Biochemist: The surface our nanobody covers is mostly exposed β-strand edges and nearby loops, rich in both acidic and basic side chains, with a few greasy ones between them. It belongs to the ribosome maturation factor RimP from a Planctomycetota bacterium. Residues are numbered sequentially along each chain.
Target, RimP: MSLRNDLEQELKRLIGTHSPTSVTVSDAGGLQLRIDFTAVDSMSCSFDQIELFVPSLQNAAFDALKKWAENLSQRIKYLLENIGPLEYDPSGGQVLIRSTPPDQLPDGTQYYEIVLSSQSGGNFSLRRYQSVKGQPGRNPVEITVTHEVLLKLADDLVDTVP
Starting nanobody: QVQLVESGGGSVQPGGSLRLSCVVSGYTYSISYIGWFRQVPGKGLEWVSGINLNSGSTYYADSVKGRFTISQDNAKNTVYLQMNSLKPEDTAMYYCAAASTFITFASAMDYWGKGTQVTVSS

Computed backbone of the complex, before any changes:
Amino acid sequence: MSLRNDLEQELKRLIGTHSPTSVTVSDAGGLQLRIDFTAVDSMSCSFDQIELFVPSLQNAAFDALKKWAENLSQRIKYLLENIGPLEYDPSGGQVLIRSTPPDQLPDGTQYYEIVLSSQSGGNFSLRRYQSVKGQPGRNPVEITVTHEVLLKLADDLVDTVP
Amino acid sequence: QVQLVESGGGSVQPGGSLRLSCVVSGYTYSISYIGWFRQVPGKGLEWVSGINLNSGSTYYADSVKGRFTISQDNAKNTVYLQMNSLKPEDTAMYYCAAASTFITFASAMDYWGKGTQVTVSS
């Protein structure tokens, strides 16, 4: 019934997976959580992105997104980097959240990026990127966490939805 | 490598129309969204419109709703921006950009074209 319980069952089912596998879990309220896994083992999982669709946020007032961004930035402490709102687009109905500061590497940085949106599917998305010094652009990198951290993230997403 | 090439810019009088094209090559599975941005000299980039290449969902900034229409032709790997009822304030360099999802922030786009100029003046 809950997103957490369904996600936990999917993680158990996927143990041993080492190829791209997308999973969607839903609750009775219409929340849909999609995770694009790249690997799942008994202790940890790797994925390219997490998205959450939130029916109540379609066409919501921008203040709802701002409050969600603040709540998420305070709740999500277990990714080993502080995150916070970086940019606001009231007319486009989006908030950009990034690691503050980015993780420093010898040749550049890595950082989490969250986009909150009041338009279309994927009202929340989480990805990680690497920027290499002296090179334009950025590259997506996978996220690896424990099952417990992923389940905690799912709970925090559900609990903070405006 | 993903490459984006814009075309179709030019000069028109107020009230006129132009259609911009963005030809996408070097596609990877990670690109599913094309956005149009514009820049007036001395100002920052402004998001104008976008399209999700997989779902076909379209998005518009308030300043262009009802006047601009974004569309795609998958057979030609091309995204179009039809611009009608053009105003002098639409004068700008127009860029197409690509990302993995709907994004209105220029700093979060992964690939950029070189731009095409649109000038609206009498």
How should we read the results?

Structural biologist: As predictions. The structures are modelled, and every rise, fall or absence of change in binding is a computed estimate, not a measurement. In the starting model, the long CDR3 loop does most of the work. Phe105 lies against the target's Glu87, Tyr88, Asp89, Gln94, Val95 and Leu96, while Asp110 forms a salt bridge with its Arg138.

Biochemist: Take F105E + A108L first. Phe105 has that broad contact, and Ala108 hydrogen-bonds through its backbone to the target's Arg138. Better, worse or a tie?

Structural biologist: Worse, by a large predicted margin, so the starting design remains the best design so far. Neither new residue can be placed reliably. Glu105 would probably be repelled by the target's Glu87 and Asp89.

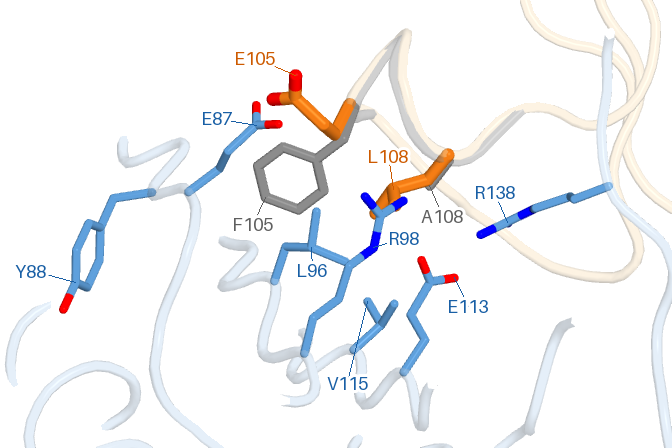
F105E + A108L laid onto the earlier pose, old side chains gray and new ones orange, with the target's Glu87, Tyr88, Leu96, Arg98, Glu113, Val115 and Arg138 in blue. In every panel, a dashed line is a polar contact in that particular model; a bond that most other predictions lack is treated as absent in the text.

Biochemist: Next is Y59W + M109T. Tyr59, in CDR2, packs against the target's Gln119 and Ser120; Met109 only grazes Arg138. Which way does predicted affinity move?

Structural biologist: Sharply downward, and the starting design stays in front. The model doesn't settle on a position for Trp59 or Thr109, and the contacts don't explain the size of the drop.

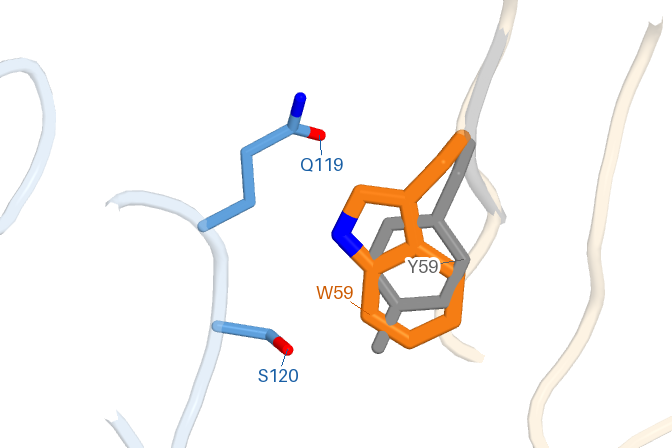
Y59W laid onto the earlier pose, with the target's Gln119 and Ser120.

Biochemist: And F105R + D110I? That replaces the broad Phe105 contact and the Asp110 salt bridge to the target's Arg138. Does it make a weaker binder?

Structural biologist: Yes, much weaker by prediction, so the starting design is kept. The new contacts are unresolved, but isoleucine has no charge with which to replace that salt bridge.

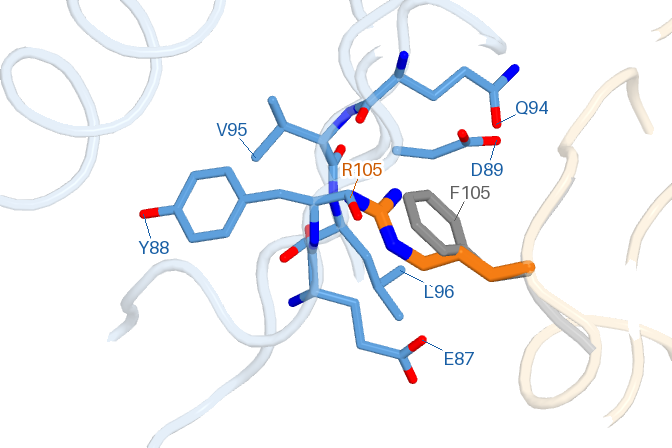
F105R laid onto the earlier pose, with the target's Glu87, Tyr88, Asp89, Gln94, Val95 and Leu96.

Biochemist: What is the verdict on Y59D + A108N? Tyr59 covers the target's Gln119 and Ser120, and Ala108 makes its backbone bond to Arg138.

Structural biologist: Unfavorable: far weaker predicted binding, and no change to the best design so far. Neither substitution has a trustworthy modelled contact. Aspartate lacks the aromatic ring Tyr59 used for packing, which may contribute.

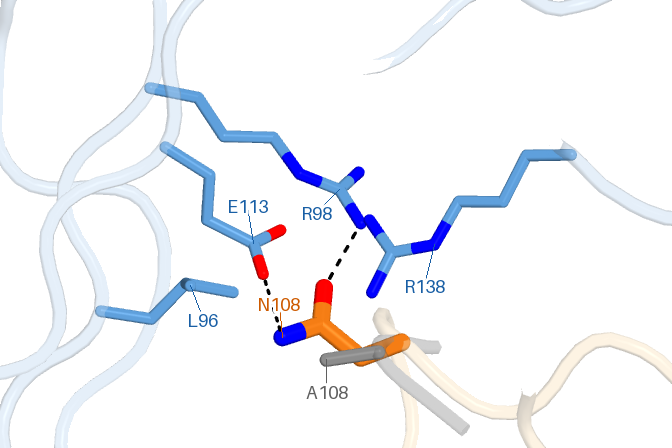
A108N, with the target's Leu96, Arg98, Glu113 and Arg138.

Biochemist: Now Y59L + T104I. Tyr59 has the same packing role. Thr104 hydrogen-bonds to the target's Asp89 and Gln94, with a further backbone bond to Gln94. Better, worse or a tie?

Structural biologist: Worse, again by a wide predicted margin; the starting design still leads. The new side chains have no dependable placement. Isoleucine's side chain cannot hydrogen-bond, so it probably leaves polar groups unsatisfied.

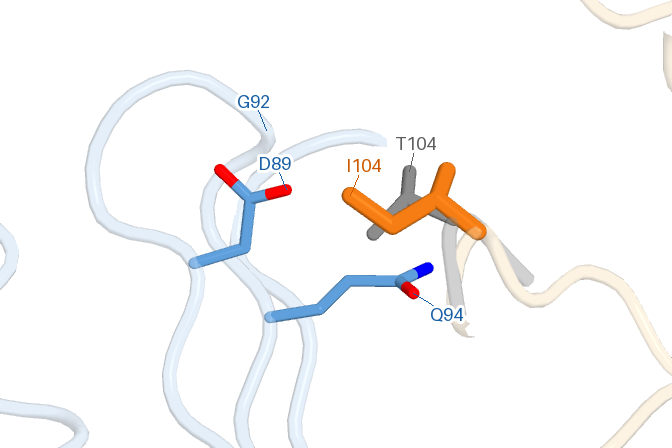
T104I, with the target's Asp89, Gly92 and Gln94.

Biochemist: Consider T101V + F105E. Thr101 packs on the target's Arg127, and Phe105 makes its broad contact. Where does predicted affinity go?

Structural biologist: Far down, so the starting design is retained. No clear contacts emerge for either residue. As before, a negative charge at 105 is likely unwelcome beside the target's Glu87 and Asp89.

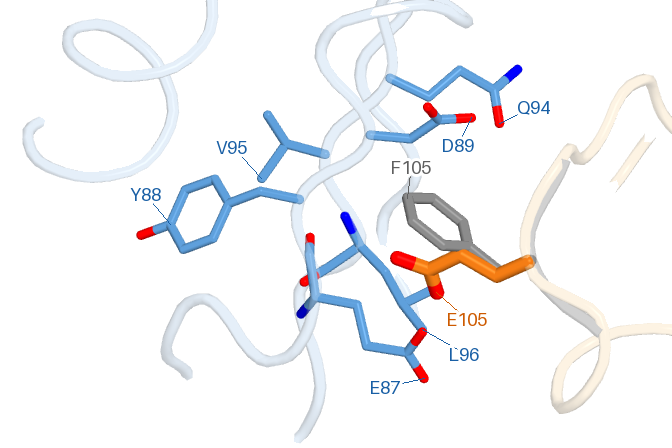
F105E laid onto the earlier pose, with the target's Glu87, Tyr88, Asp89, Gln94, Val95 and Leu96.

Biochemist: S100I + F105Y is gentler at 105, since it keeps an aromatic ring. Ser100 hydrogen-bonds to the target's Arg127. Is the result a weaker binder?

Structural biologist: Yes, much weaker as predicted, and the starting design stands. The model cannot fix either side chain. Isoleucine cannot make Ser100's hydrogen bond, though the pair doesn't show which substitution matters more.

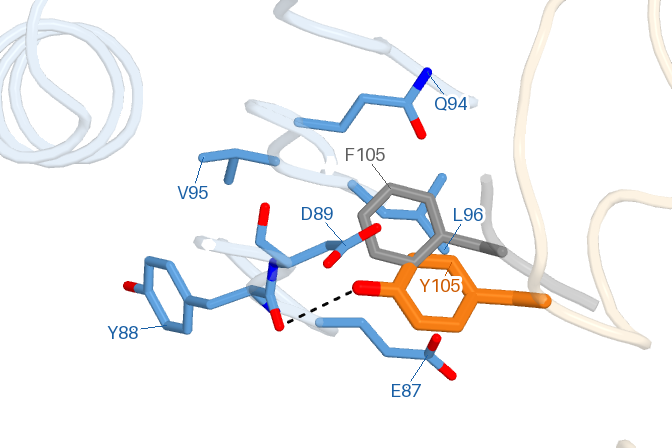
F105Y, with the target's Glu87, Tyr88, Asp89, Gln94, Val95 and Leu96.

Biochemist: What about S100Y + F105Y? Position 100 now keeps a hydroxyl but becomes far larger than the serine that bonds to Arg127. Phe105 again gives up its place.

Structural biologist: Unfavorable: a large predicted loss, leaving the starting design ahead. Neither tyrosine is confidently positioned. Added bulk at 100 may be hard to fit, but that is only a guess.

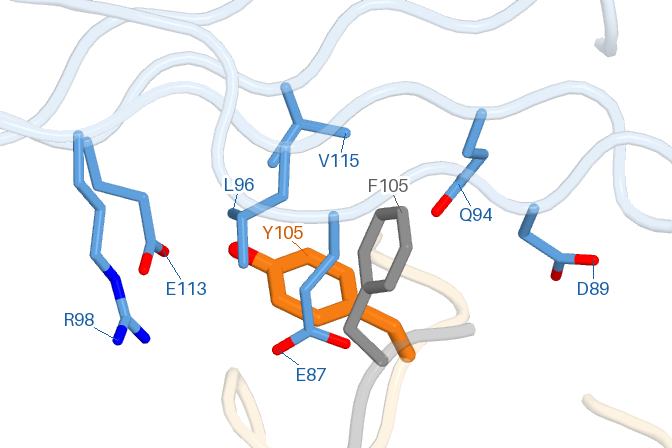
F105Y laid onto the earlier pose, with the target's Glu87, Asp89, Gln94, Leu96, Arg98, Glu113 and Val115.

Biochemist: Y59R + D110R puts arginine in two places: where Tyr59 packs on the target's Gln119 and Ser120, and where Asp110 pairs with Arg138. Better, worse or a tie?

Structural biologist: Worse, plainly though not drastically, by prediction. The starting design is still the one to beat. The new contacts are uncertain, but Arg110 would put like charges together near the target's Arg138.

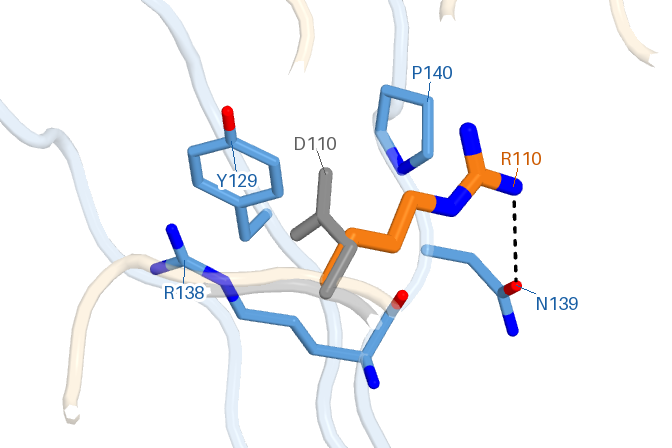
D110R, with the target's Tyr129, Arg138, Asn139 and Pro140.

Biochemist: F102L + F105Y changes two phenylalanines. Phe102 packs on the target's Gln94 and Gln119 and makes a backbone bond to Gln94; Phe105 has its usual contact. Which direction?

Structural biologist: Strongly downward in the predictions, so the starting design carries on. Neither replacement has a settled position. Leucine gives up an aromatic ring at 102, and tyrosine adds a polar hydroxyl at 105; either could hurt.

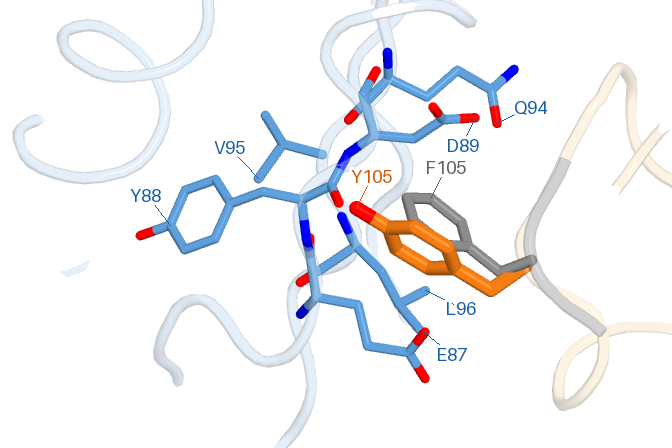
F105Y laid onto the earlier pose, with the target's Glu87, Tyr88, Asp89, Gln94, Val95 and Leu96.

Biochemist: Then S107R + D110N. Ser107 hydrogen-bonds to the target's Glu87, with a backbone bond to Arg98. Asp110 holds the salt bridge to Arg138. Does this weaken the binder?

Structural biologist: No, it is predicted to be stronger, and it becomes the best design so far. Arg107 forms a salt bridge with the target's Glu87, packs along Leu86, Leu96 and Arg98, and keeps the backbone bond. Asn110 trades its salt bridge for a hydrogen bond to Arg138 and packing on Tyr129. The new charge pairing at 107 probably helps, but the two substitutions came together.

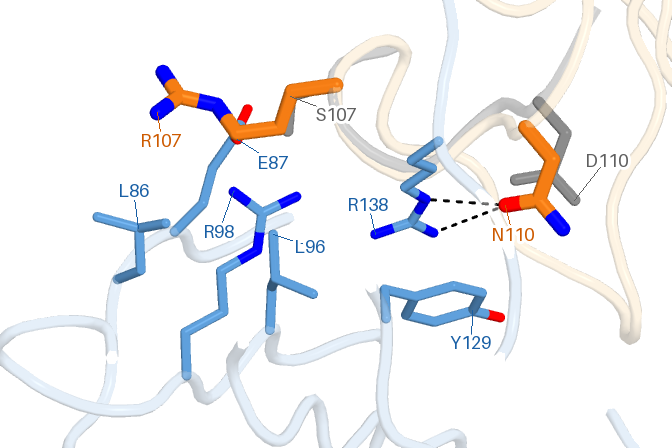
S107R + D110N, with the target's Leu86, Glu87, Leu96, Arg98, Tyr129 and Arg138.

Biochemist: On that design, what is the verdict on Y59W + T101G? Tyr59 now has only slight contact with the target's Gln119 and Ser120, while Thr101 packs on Arg127.

Structural biologist: Favorable: stronger predicted binding, so this design takes over. Trp59 packs on Gln119, whereas Gly101 hardly meets Arg127. The larger aromatic surface at 59 may compensate. Y59W lost earlier beside M109T, in a different background, so its own effect isn't isolated.

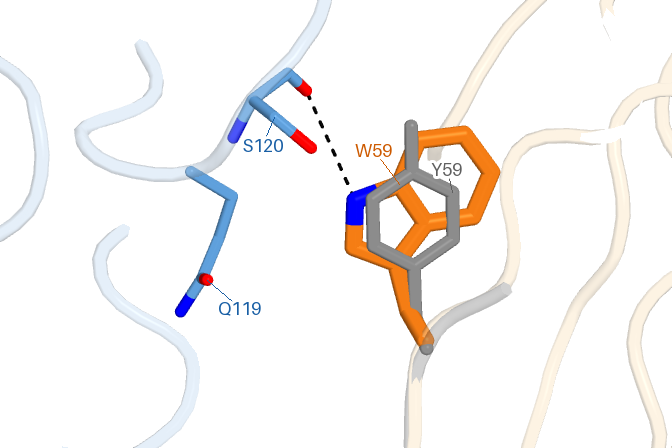
Y59W, with the target's Gln119 and Ser120.

Biochemist: S30R + I103T reaches into CDR1. Ser30 only skims the target's Pro140, and Ile103 packs on Val115. Better, worse or a tie?

Structural biologist: Better, by a large predicted margin, and it is the new best design so far. Arg30 forms a salt bridge with the target's Asp48 and packs on Pro140. Thr103 gives up Val115 for a hydrogen bond to Gln94. Opposite charges meeting at Asp48 are a likely contributor, though the pair can't be separated.

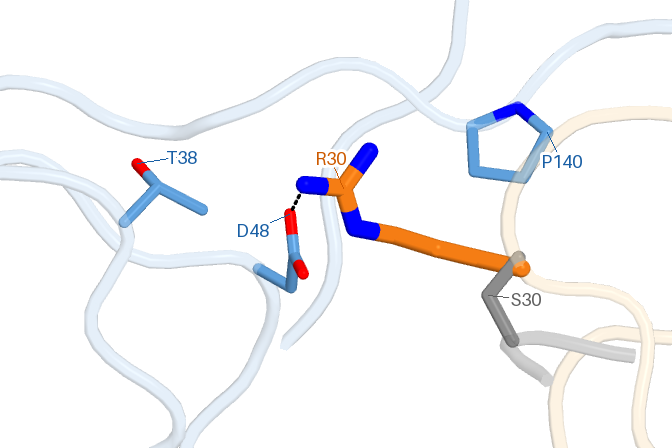
S30R, with the target's Thr38, Asp48 and Pro140.

Biochemist: R30M + F105R tests that arginine. Arg30 has its salt bridge to the target's Asp48, and Phe105 its broad contact. Where does predicted affinity head?

Structural biologist: Steeply down, so the previous design is kept. The model offers no firm contacts for either newcomer. Methionine is uncharged and cannot restore the salt bridge to Asp48.

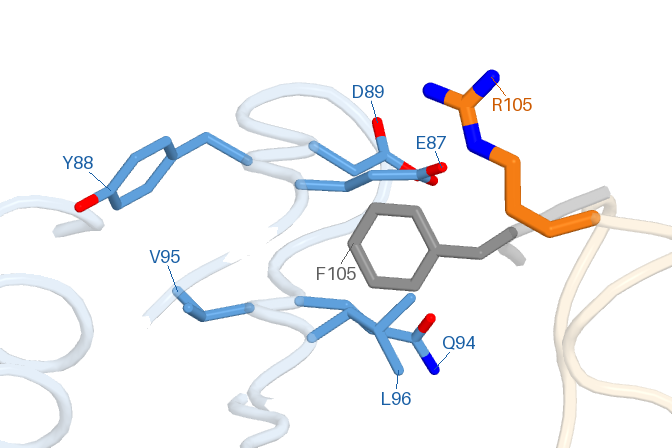
F105R, with the target's Glu87, Tyr88, Asp89, Gln94, Val95 and Leu96.

Biochemist: How about T104S + F105N? Thr104 bonds to the target's Asp89 and Gln94, and serine keeps a hydroxyl. Asparagine replaces Phe105 in its broad contact. Is this weaker?

Structural biologist: Yes, far weaker by prediction; the best design so far is unchanged. Neither side chain is placed with confidence. Asparagine is smaller and polar, so it probably cannot replace phenylalanine's packing.

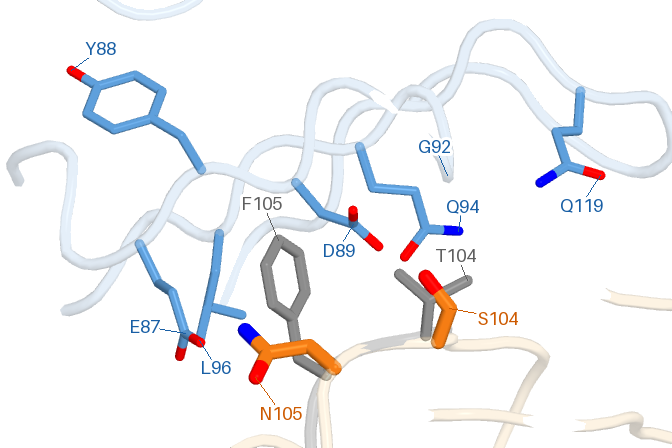
T104S + F105N laid onto the earlier pose, with the target's Glu87, Tyr88, Asp89, Gly92, Gln94, Leu96 and Gln119.

Biochemist: And the verdict on G101A + T104P? Gly101 scarcely meets the target's Arg127; Thr104 has its hydrogen bonds to Asp89 and Gln94.

Structural biologist: Unfavorable: much weaker predicted binding, with no new leader. Here the contacts are visible. Pro104 still packs on Asp89 and Gln94 but loses the hydrogen bonds, as proline has no hydroxyl. Bonds from Trp59 to Ser120 and from Tyr111 to Arg138 also vanish, while Phe102 regains its contacts with Gln94.

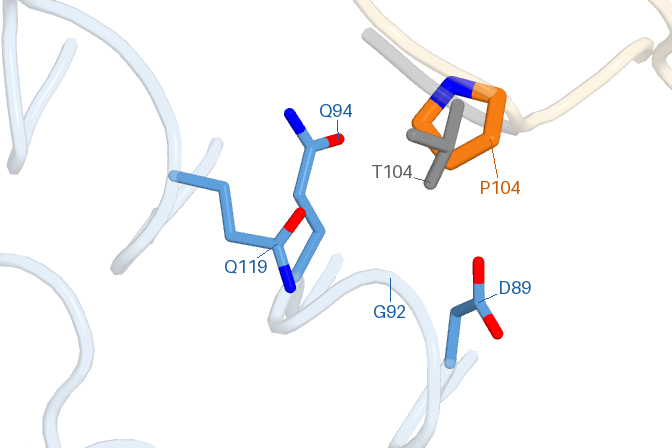
T104P, with the target's Asp89, Gly92, Gln94 and Gln119.

Biochemist: Y29K + T104D, then. Tyr29 hydrogen-bonds to the target's Asp48, and Thr104 bonds to Asp89 and Gln94. Better, worse or a tie?

Structural biologist: Worse, with a large predicted drop, so the best design so far holds. The new contacts can't be read. Asp104 would likely meet repulsion from the target's Asp89.

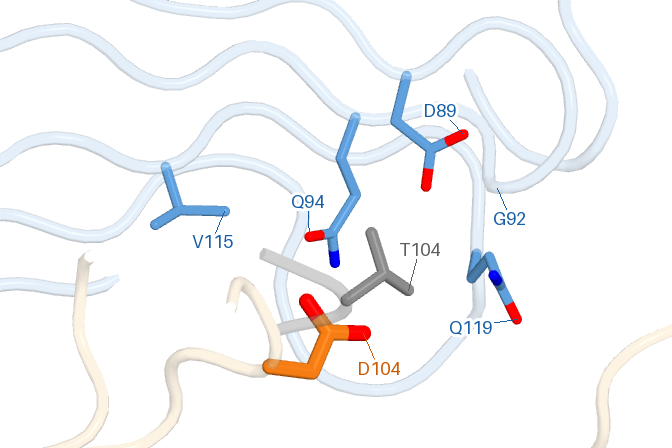
T104D laid onto the earlier pose, with the target's Asp89, Gly92, Gln94, Val115 and Gln119.

Biochemist: Consider F105Y + R107H. Phe105 has its broad contact, and Arg107 its salt bridge to the target's Glu87. Which way?

Structural biologist: Downward, and far, in the predictions; the best design so far is again unchanged. Neither residue has a reliable position. Histidine is shorter and less reliably charged than arginine, so it may not sustain the salt bridge.

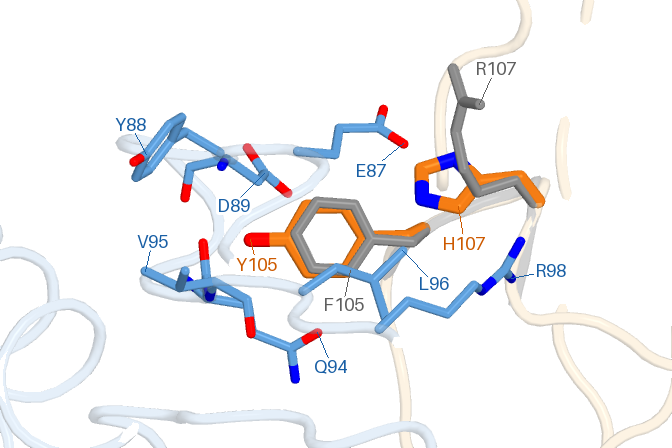
F105Y + R107H laid onto the earlier pose, with the target's Glu87, Tyr88, Asp89, Gln94, Val95, Leu96 and Arg98.

Biochemist: Which design finishes on top?

Structural biologist: The one that gained S30R + I103T, which also carries S107R, D110N, Y59W and T101G. It is predicted to bind far more strongly than the starting nanobody.
Final nanobody: QVQLVESGGGSVQPGGSLRLSCVVSGYTYRISYIGWFRQVPGKGLEWVSGINLNSGSTWYADSVKGRFTISQDNAKNTVYLQMNSLKPEDTAMYYCAAASGFTTFARAMNYWGKGTQVTVSS

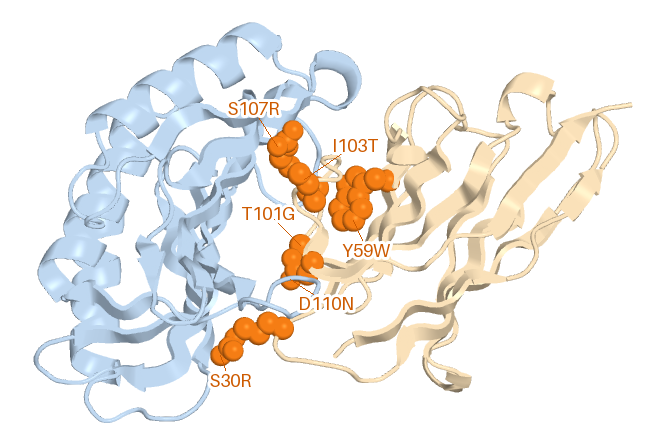
The whole final complex, target pale blue and binder pale orange, with the side chains that differ from the start as orange spheres.

Biochemist: So what does this target want from a binder?

Structural biologist: The predictions favor phenylalanine at 105, against the target's mixed patch from Glu87 to Leu96. Glutamate, arginine, asparagine and tyrosine there all came with large losses, though always alongside another substitution. They also favor threonine at 104, for Asp89 and Gln94; isoleucine, serine, proline and aspartate all accompanied losses.

Around that core, they favor arginine at 107 for Glu87 and at 30 for Asp48, asparagine at 110 for Arg138, and threonine at 103 for Gln94. Tryptophan at 59 suits Gln119 in the final setting, with glycine tolerated at 101. Each of these gains arrived in a pair, so individual credit stays open.

Biochemist: And what should we avoid?

Structural biologist: Acidic side chains facing Glu87 and Asp89, a positive charge at 110 facing Arg138, and the loss of hydrogen-bonding groups at 104. Small residues at 100 and 108 are also worth keeping: larger replacements appeared only in losing pairs, which is a caution, not proof. Whether any of these designs really binds is still unknown.